Researcher: The target is a Flavobacteriales protein containing an Activator of Hsp90 ATPase homologue 1/2-like C-terminal domain.

Its sequence is: MKTRNLIQELYFNVDPYVFYTALLTKKEHELFTGSEANISDALNTEFSAYSNYIKGRNVLLDPGKLIVQEWRAVEEHWPDYHYSTVQFKLKKLDNGTHLTFIHKGIPELYFESISNGWNDYYWEPLKKYFNRLAAQ

The starting minibinder, 89 residues long, is: MSVEDILRRRLLELEEGEVKVEMGIVLDPEGDPLVSIYFAVRDRETGEILLVQRVEVDPDVYSEEEVLEIGREEARRLLRRFRRARRRR

A model of the two together, with the target as the first chain:
């Protein structure tokens, strides 16, 4: 199966621990996505997001610095045995977070939808969520 | 070689409205057997970088022509995406 890797560099105006917690707390994840998630900071247990469209497992966690996950979408032609990997590398920059996001092993067939999806379903919602937190 | 150096020697530049997408390719990335396609999305008036993106592909799986086409398609997708986002502001 042909795969491609995606690497993105982004900035968020919150502390790295705030970013980290938003991704790995069920309630926060549901608040910024508007969708059901079963996710926590527990290693080697299955998580789901976007009403079971996303499934994965937390593989390595360094609070406020690194999240590594096995990751897949539920799609007809995504092989049942295949998990891609995602990494959220977080560094404090000025008063916020520099994110290096790495998604390796994306099935070629789904690369466009997944690339657009990270922007539409994670980065934009997270920016809006963090702006709401800052207004409080 | 920095991403900025790669993009100064860009293979493709697309513009529409207030957004520009620049693309460059590194065929022999140091310490990595994969081909890297680099993208920067810029605001045309301010020069601000809105996104830096890299796509990695296996050169044993993708021909040079396929790599170029992957880069062109992704550059067009980024342009459409960021043009749409700018209009909503």
């Amino acid at each position: 199966m042909k795969t491609r890797n995606l690497i993105q560099e982004l900035y968020f105006n919150v502390d790295p621990y705030v970013f980290y917690t938003a991704l790995l707390t069920k309630k926060e994840h549901e608040l910024f996505t508007g969708s059901e998630a079963n996710i926590s900071d527990a290693l080697n247990t299955e998580f789901s997001a976007y009403s079971n469209y996303i499934k994965g497992r937390n593989v390595l966690l360094d609070p406020g610095k690194l999240i590594v996950q096995e990751w897949r979408a539920v799609e007809e032609h995504w092989p049942d045995y295949h998990y891609s990997t995602v990494q959220f590398k977080l560094k404090k920059l000025d008063n916020g977070t520099h994110l290096t996001f790495i998604h390796k092993g994306i099935p070629e067939l789904y690369f466009e939808s997944i690339s657009n999806g990270w922007n539409d379903y994670y980065w934009e919602p997270l920016k809006k969520y963090f702006n709401r937190l800052a207004a409080q | 070689m920095s991403v900025e150096d790669i993009l100064r020697r860009r293979l493709l530049e697309l513009e529409e409205g207030e957004v520009k997408v620049e693309m460059g390719i590194v065929l022999d990335p140091e310490g990595d057997p994969l081909v890297s396609i680099y993208f920067a999305v810029r605001d045309r008036e301010t020069g601000e970088i809105l996104l830096v993106q890299r796509v990695e592909v296996d050169p044993d799986v993708y021909s040079e022509e396929e790599v170029l086409e992957i880069g062109r398609e992704e550059a067009r997708r980024l342009l459409r995406r960021f043009r749409r986002a700018r209009r909503r502001r």

Where on the target does it sit?

Modeller: Along an exposed strand, target R4 to L10, with the loop before it and helical residues from E108 to D120. Binder strand 4 pairs with that strand, while binder helix 1 faces the helical region. All structures and effects here come from a model that predicts the complex and rates its interface, and none is confirmed by experiment.

Researcher: Call the best design so far the reference, beginning with this one. On binder strand 4, R54 makes a backbone hydrogen bond with target I7 and rests against it. What does R54M do?

Modeller: Predicted affinity decreases, so R54 stays. Methionine keeps both interactions with I7, and the contacts do not explain the loss.

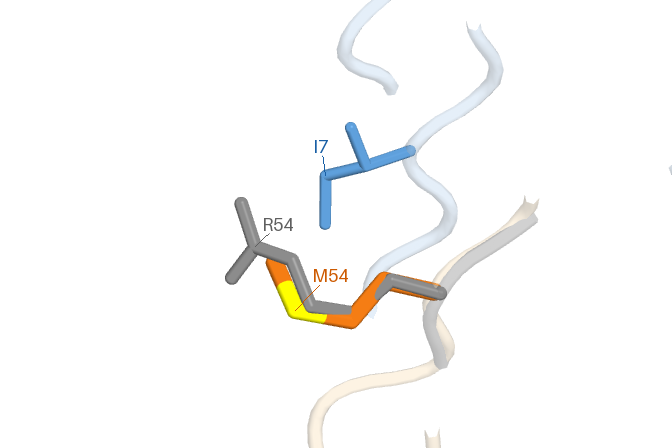
R54M beside target I7, with the old side chain gray, the new one orange and target residues blue. Each close-up shows one of several predicted models, with close polar atoms joined by dashes; the description keeps to bonds found in a majority of the models.

Researcher: Binder L51, on strand 4, touches target Q8 and L10, and I70, on helix 1, lies against target R4. How does L51M/I70K fare?

Modeller: It scores far below the reference, and the binder can no longer be placed reliably. A lysine near target R4 could cause repulsion, but this design cannot separate the two mutations.

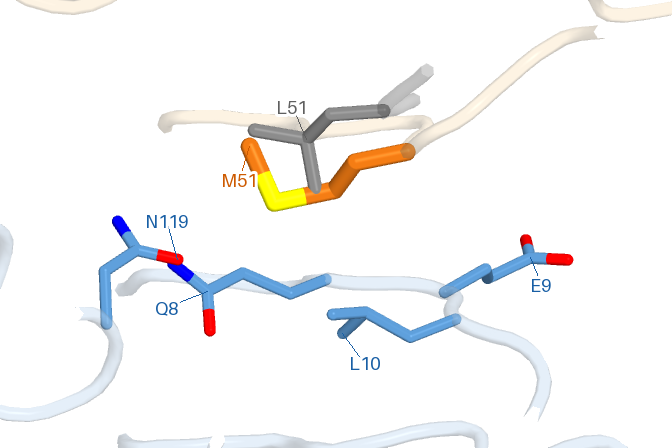
L51M with target Q8, E9, L10 and N119.

Researcher: What about V55A/R80Q? Binder V55 on strand 4 meets target F111, while R80 on helix 1 only grazes target E112.

Modeller: That is a much poorer predicted binder. A55 just brushes target N5 and F111, and Q80 has no lasting contact. Alanine is probably too small to cover the aromatic ring, although R80Q may contribute.

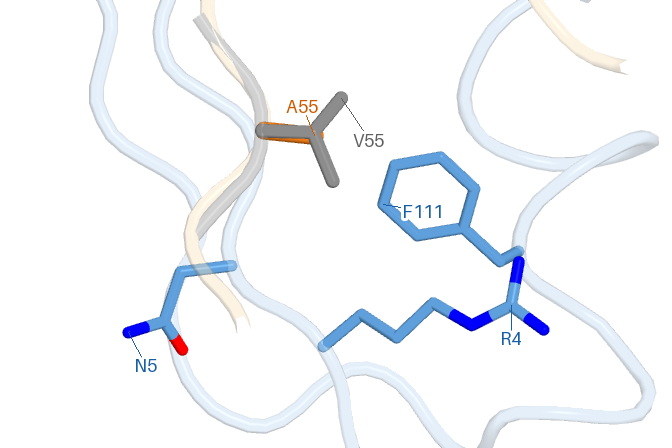
V55A with target R4, N5 and F111.

Researcher: And I70K alone, replacing the isoleucine against target R4?

Modeller: Predicted affinity decreases sharply, with no dependable binding arrangement. This mutation is enough for a large loss without L51M. Isoleucine can lie along the hydrocarbon part of an arginine, whereas lysine likely brings two positive charges together.

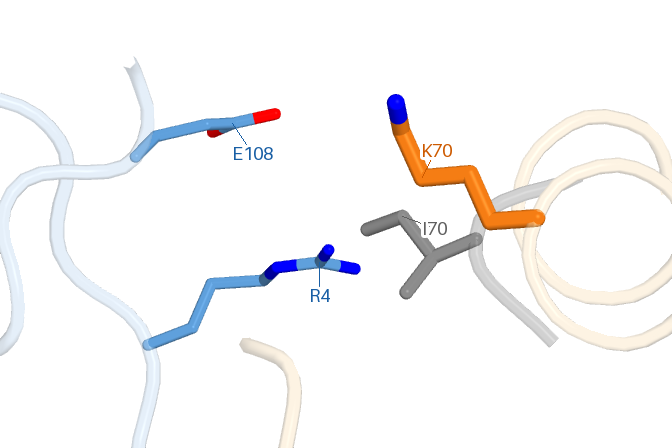
I70K with target R4 and E108.

Researcher: Binder Y62 sits in a loop, touching target K2, R4 and E108 and hydrogen bonding to E108. What happens with Y62L?

Modeller: It is computed to be strongly unfavorable, and the complex becomes uncertain. Leucine has neither the broad ring nor the hydroxyl, so it presumably cannot bridge those long, charged side chains.

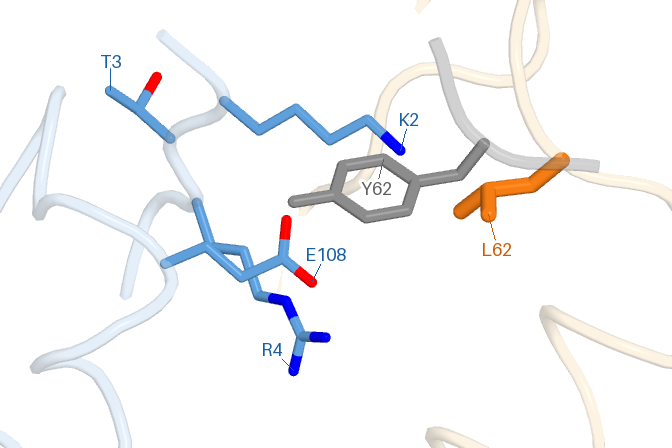
Y62L with target K2, T3, R4 and E108.

Researcher: On strand 4, binder E56 pairs its backbone with target N5, makes a further hydrogen bond to it, and touches N5 and I7. How does E56Y compare?

Modeller: It is expected to reduce affinity greatly. No clear placement emerges. A bulky ring may fit poorly here and give up the hydrogen bond that glutamate can accept from asparagine.

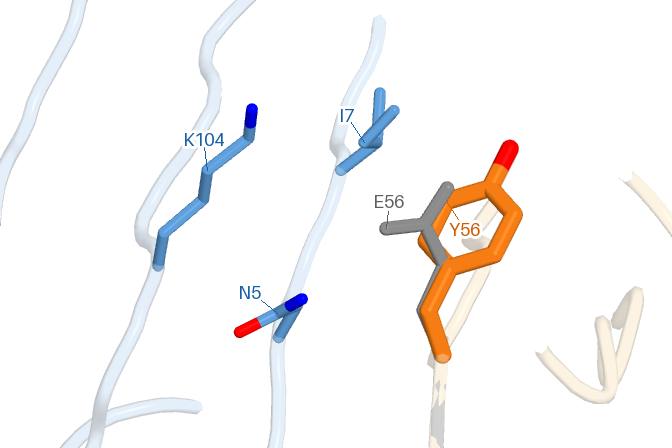
E56Y with target N5, I7 and K104.

Researcher: Consider Q53K/R81H. Binder Q53 on strand 4 touches target L6 and Q8 and hydrogen bonds to Q8. R81 on helix 1 touches target N119 and forms a salt bridge with D120.

Modeller: The design scores far below the reference, and its docking is unresolved. Histidine is shorter than arginine and mostly neutral, so the salt bridge is probably lost, while lysine puts a charge beside target L6. Either could be responsible.

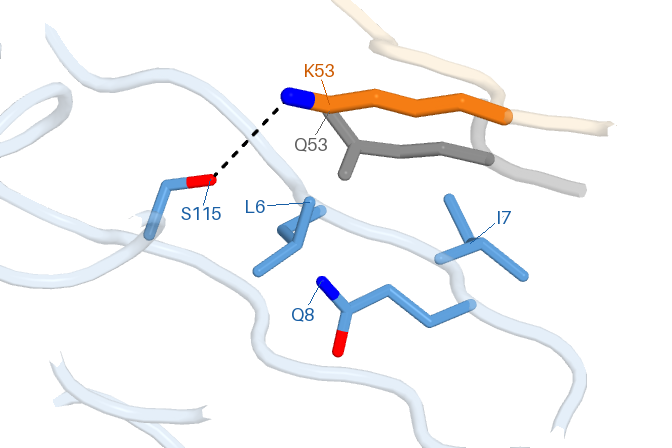
Q53K with target L6, I7, Q8 and S115.

Researcher: What does Q53E do by itself, at that same spot against target L6 and Q8?

Modeller: It too gives a much poorer predicted binder, without a trustworthy position on the target. Glutamate has nearly the shape of glutamine, but its side chain is charged and cannot donate a hydrogen bond. That suggests the neutral amide matters.

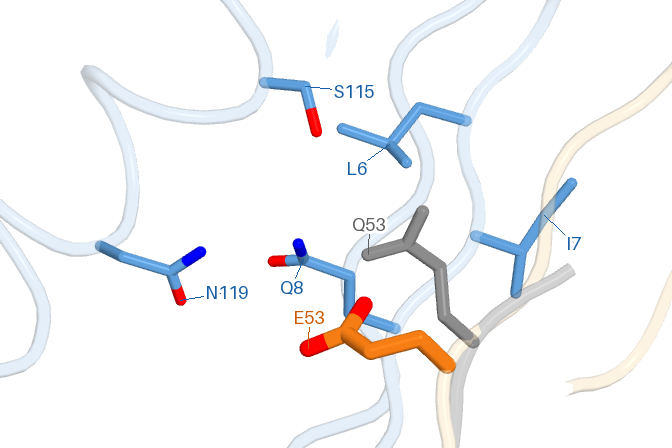
Q53E overlaid on the earlier design's pose, with target L6, I7, Q8, S115 and N119.

Researcher: The reference is still the starting design, with binder R54 paired to target I7 and lying against it. What about R54Y?

Modeller: Predicted affinity increases, and this becomes the reference. Y54 keeps both interactions with I7. Elsewhere, binder Y62 gains a hydrogen bond to the backbone of target T3, and binder L51 loses contact with target L10. Given the methionine result, hydrophobicity alone seems insufficient; a flat, rigid ring may cover I7 better.

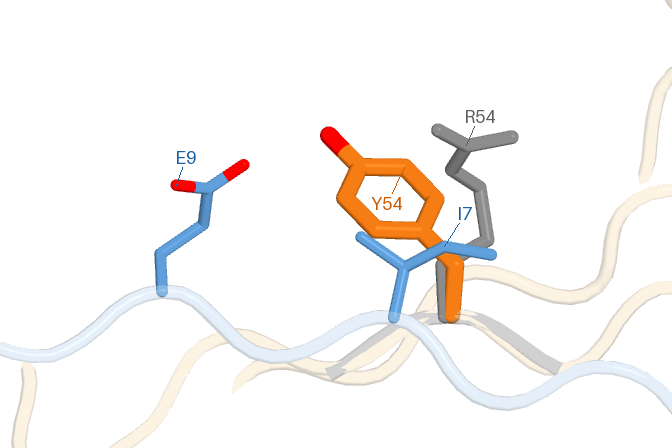
R54Y with target I7 and E9.

Researcher: From there, take Y54K/Y62F. Binder Y54 lies on target I7, while Y62 touches target K2 and E108 and hydrogen bonds to T3 and E108.

Modeller: The pair is computed to be highly unfavorable, leaving the binding mode in doubt. Phenylalanine lacks the hydroxyl for those hydrogen bonds, and lysine removes the ring over I7. Their shares of the loss are unknown, and both tyrosines stay.

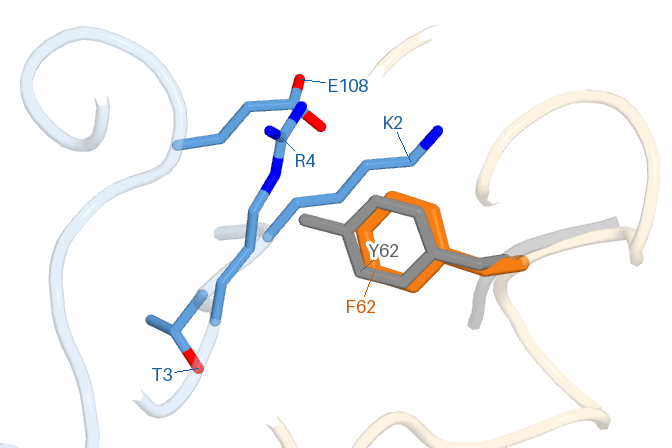
Y62F overlaid on the earlier design's pose, with target K2, T3, R4 and E108.

Researcher: Target K2 is touched by binder loop residue V61 and forms a salt bridge with E66 on helix 1. How does V61L/E66D do?

Modeller: Predicted affinity decreases greatly. D66 keeps the salt bridge and L61 makes a backbone hydrogen bond to K2, but the binder shifts, and its V52 no longer rests against target E9. Changing side chain lengths at one end may disturb the fit along the strand, though neither mutation is isolated.

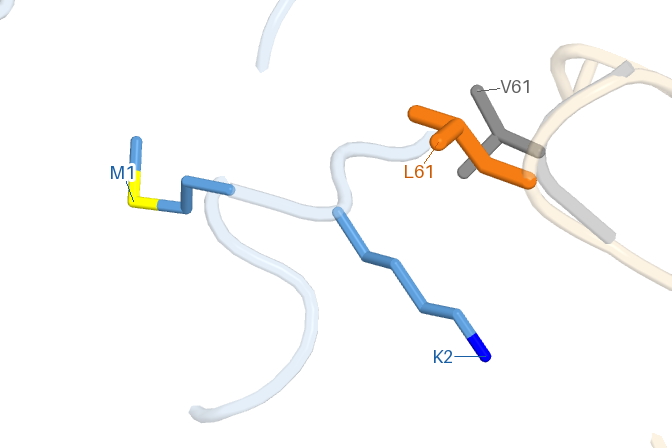
V61L with target M1 and K2.

Researcher: In this reference, binder E74 on helix 1 only skims target F111 and S115. What is the effect of E74K?

Modeller: It scores far below the reference, with no well-defined complex. Such light contacts do not explain that. Reversing the charge might upset the electrostatics around binder R77 on the same helix.

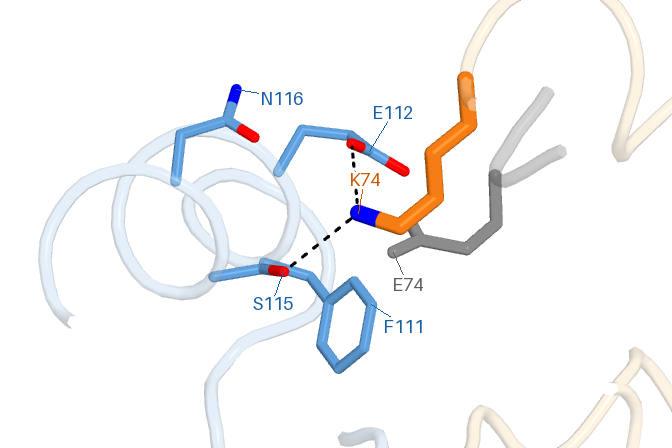
E74K with target F111, E112, S115 and N116.

Researcher: Neither binder L51 on strand 4 nor E73 on helix 1 now has a consistent target contact. What does L51F/E73V give?

Modeller: A better predicted binder, which becomes the reference with Y54 retained. F51 lies against target Q8 and L10, while V73 just grazes target E112. Binder Y62 gains contact and a hydrogen bond with target R4. Binder E74 gains a hydrogen bond to target S115, as R77 loses its bonds to S115 and N116. The larger ring plausibly fills space along the strand, but removing a negative charge near E112 could also help.

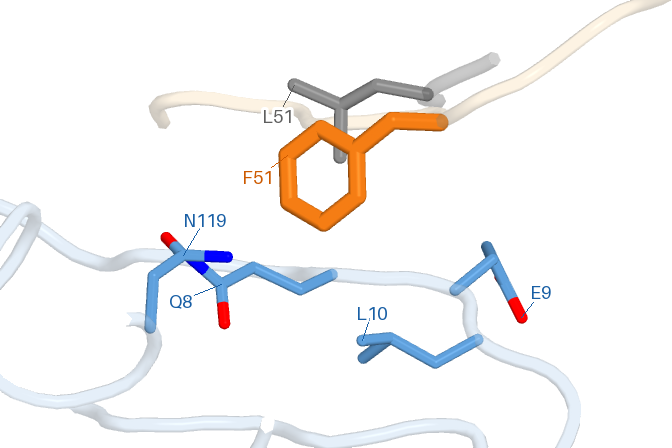
L51F with target Q8, E9, L10 and N119.

Researcher: Next door on strand 4, binder V52 shares a backbone hydrogen bond with target E9 and leans on it. What about V52L?

Modeller: It is expected to reduce affinity substantially. L52 keeps both interactions, and binder M1 even gains contact with E9, so the contacts offer no explanation. Valine's branching near the backbone favors strands, which may be what is lost.

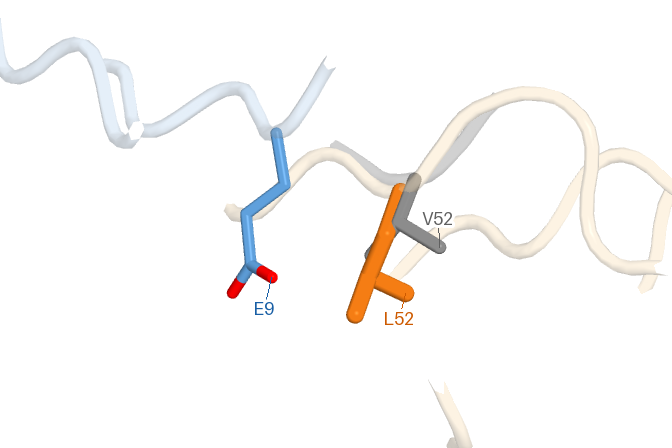
V52L beside target E9.

Researcher: And V55P, at the binder strand position that meets target F111?

Modeller: That is computed to be very unfavorable, and the binder has no settled placement. Proline lacks a backbone NH and restricts the chain's geometry, so it probably distorts strand 4 as well as changing the fit against F111.

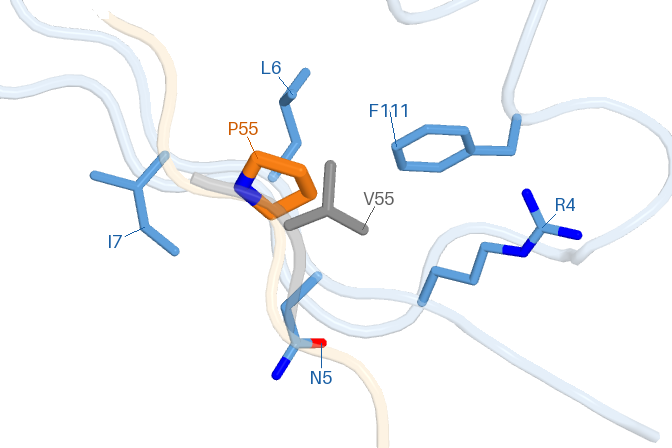
V55P overlaid on the earlier design's pose, with target R4, N5, L6, I7 and F111.

Researcher: Binder E56 still pairs with target N5 and touches I7, and E74 hydrogen bonds to target S115. How does E56P/E74Q fare?

Modeller: Predicted affinity decreases steeply, and no reliable complex is modelled. Proline cannot donate a backbone hydrogen bond to N5, a likely cause, although the effect of E74Q cannot be separated.

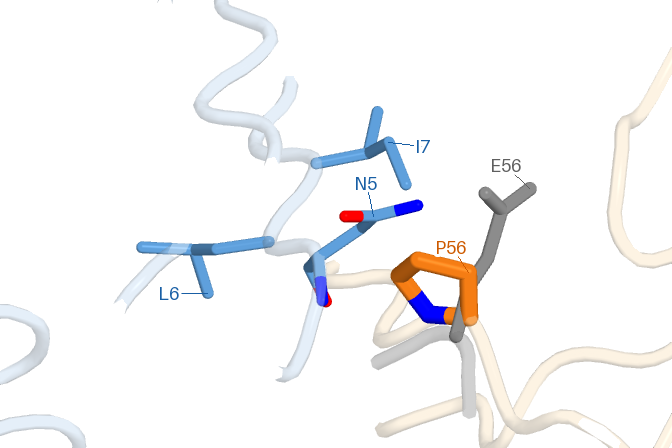
E56P overlaid on the earlier design's pose, with target N5, L6 and I7.

Researcher: Which design is best overall?

Modeller: The one carrying L51F/R54Y/E73V. It scores far above the start, and its interface is predicted with confidence.

Its sequence is: MSVEDILRRRLLELEEGEVKVEMGIVLDPEGDPLVSIYFAVRDRETGEILFVQYVEVDPDVYSEEEVLEIGRVEARRLLRRFRRARRRR

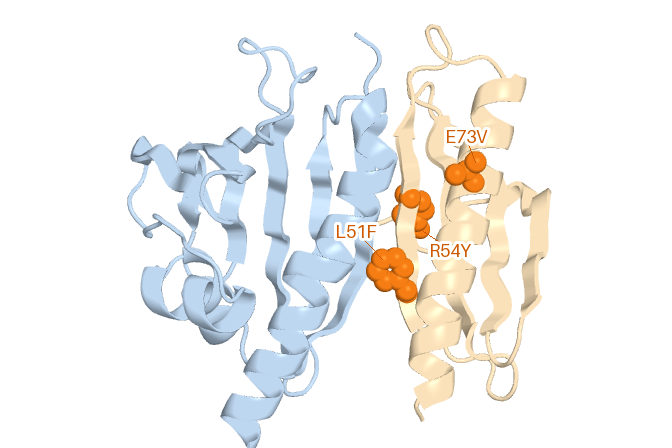
The final complex, with the target pale blue, the binder pale orange and the L51F/R54Y/E73V side chains as orange spheres.

Researcher: So what does this target want from a binder?

Modeller: The predictions favor a regular strand whose positions 52, 54 and 56 pair with the backbone of target E9, I7 and N5. Along it they favor valine at 52, neutral glutamine at 53 for target Q8, tyrosine at 54 over I7, valine at 55 against F111 and glutamate at 56. Phenylalanine at 51, reaching target Q8 and L10, is favored in combination with valine at 73.

Around that strand, the best design uses Y62 for both contact and hydrogen bonds with target R4 and E108, nonpolar I70 against R4, and V61 and E66 at K2. Its helix adds polar partners: E74 for target S115, and R77 and R81 for salt bridges with target E112 and D120.

The predictions argue against proline in the pairing strand, a charge at binder position 53, lysine at 70 or 74, methionine at 54, tyrosine at 56 and leucine at 62. Even a conservative mutation such as V52L can carry a large predicted cost while its contacts look unchanged.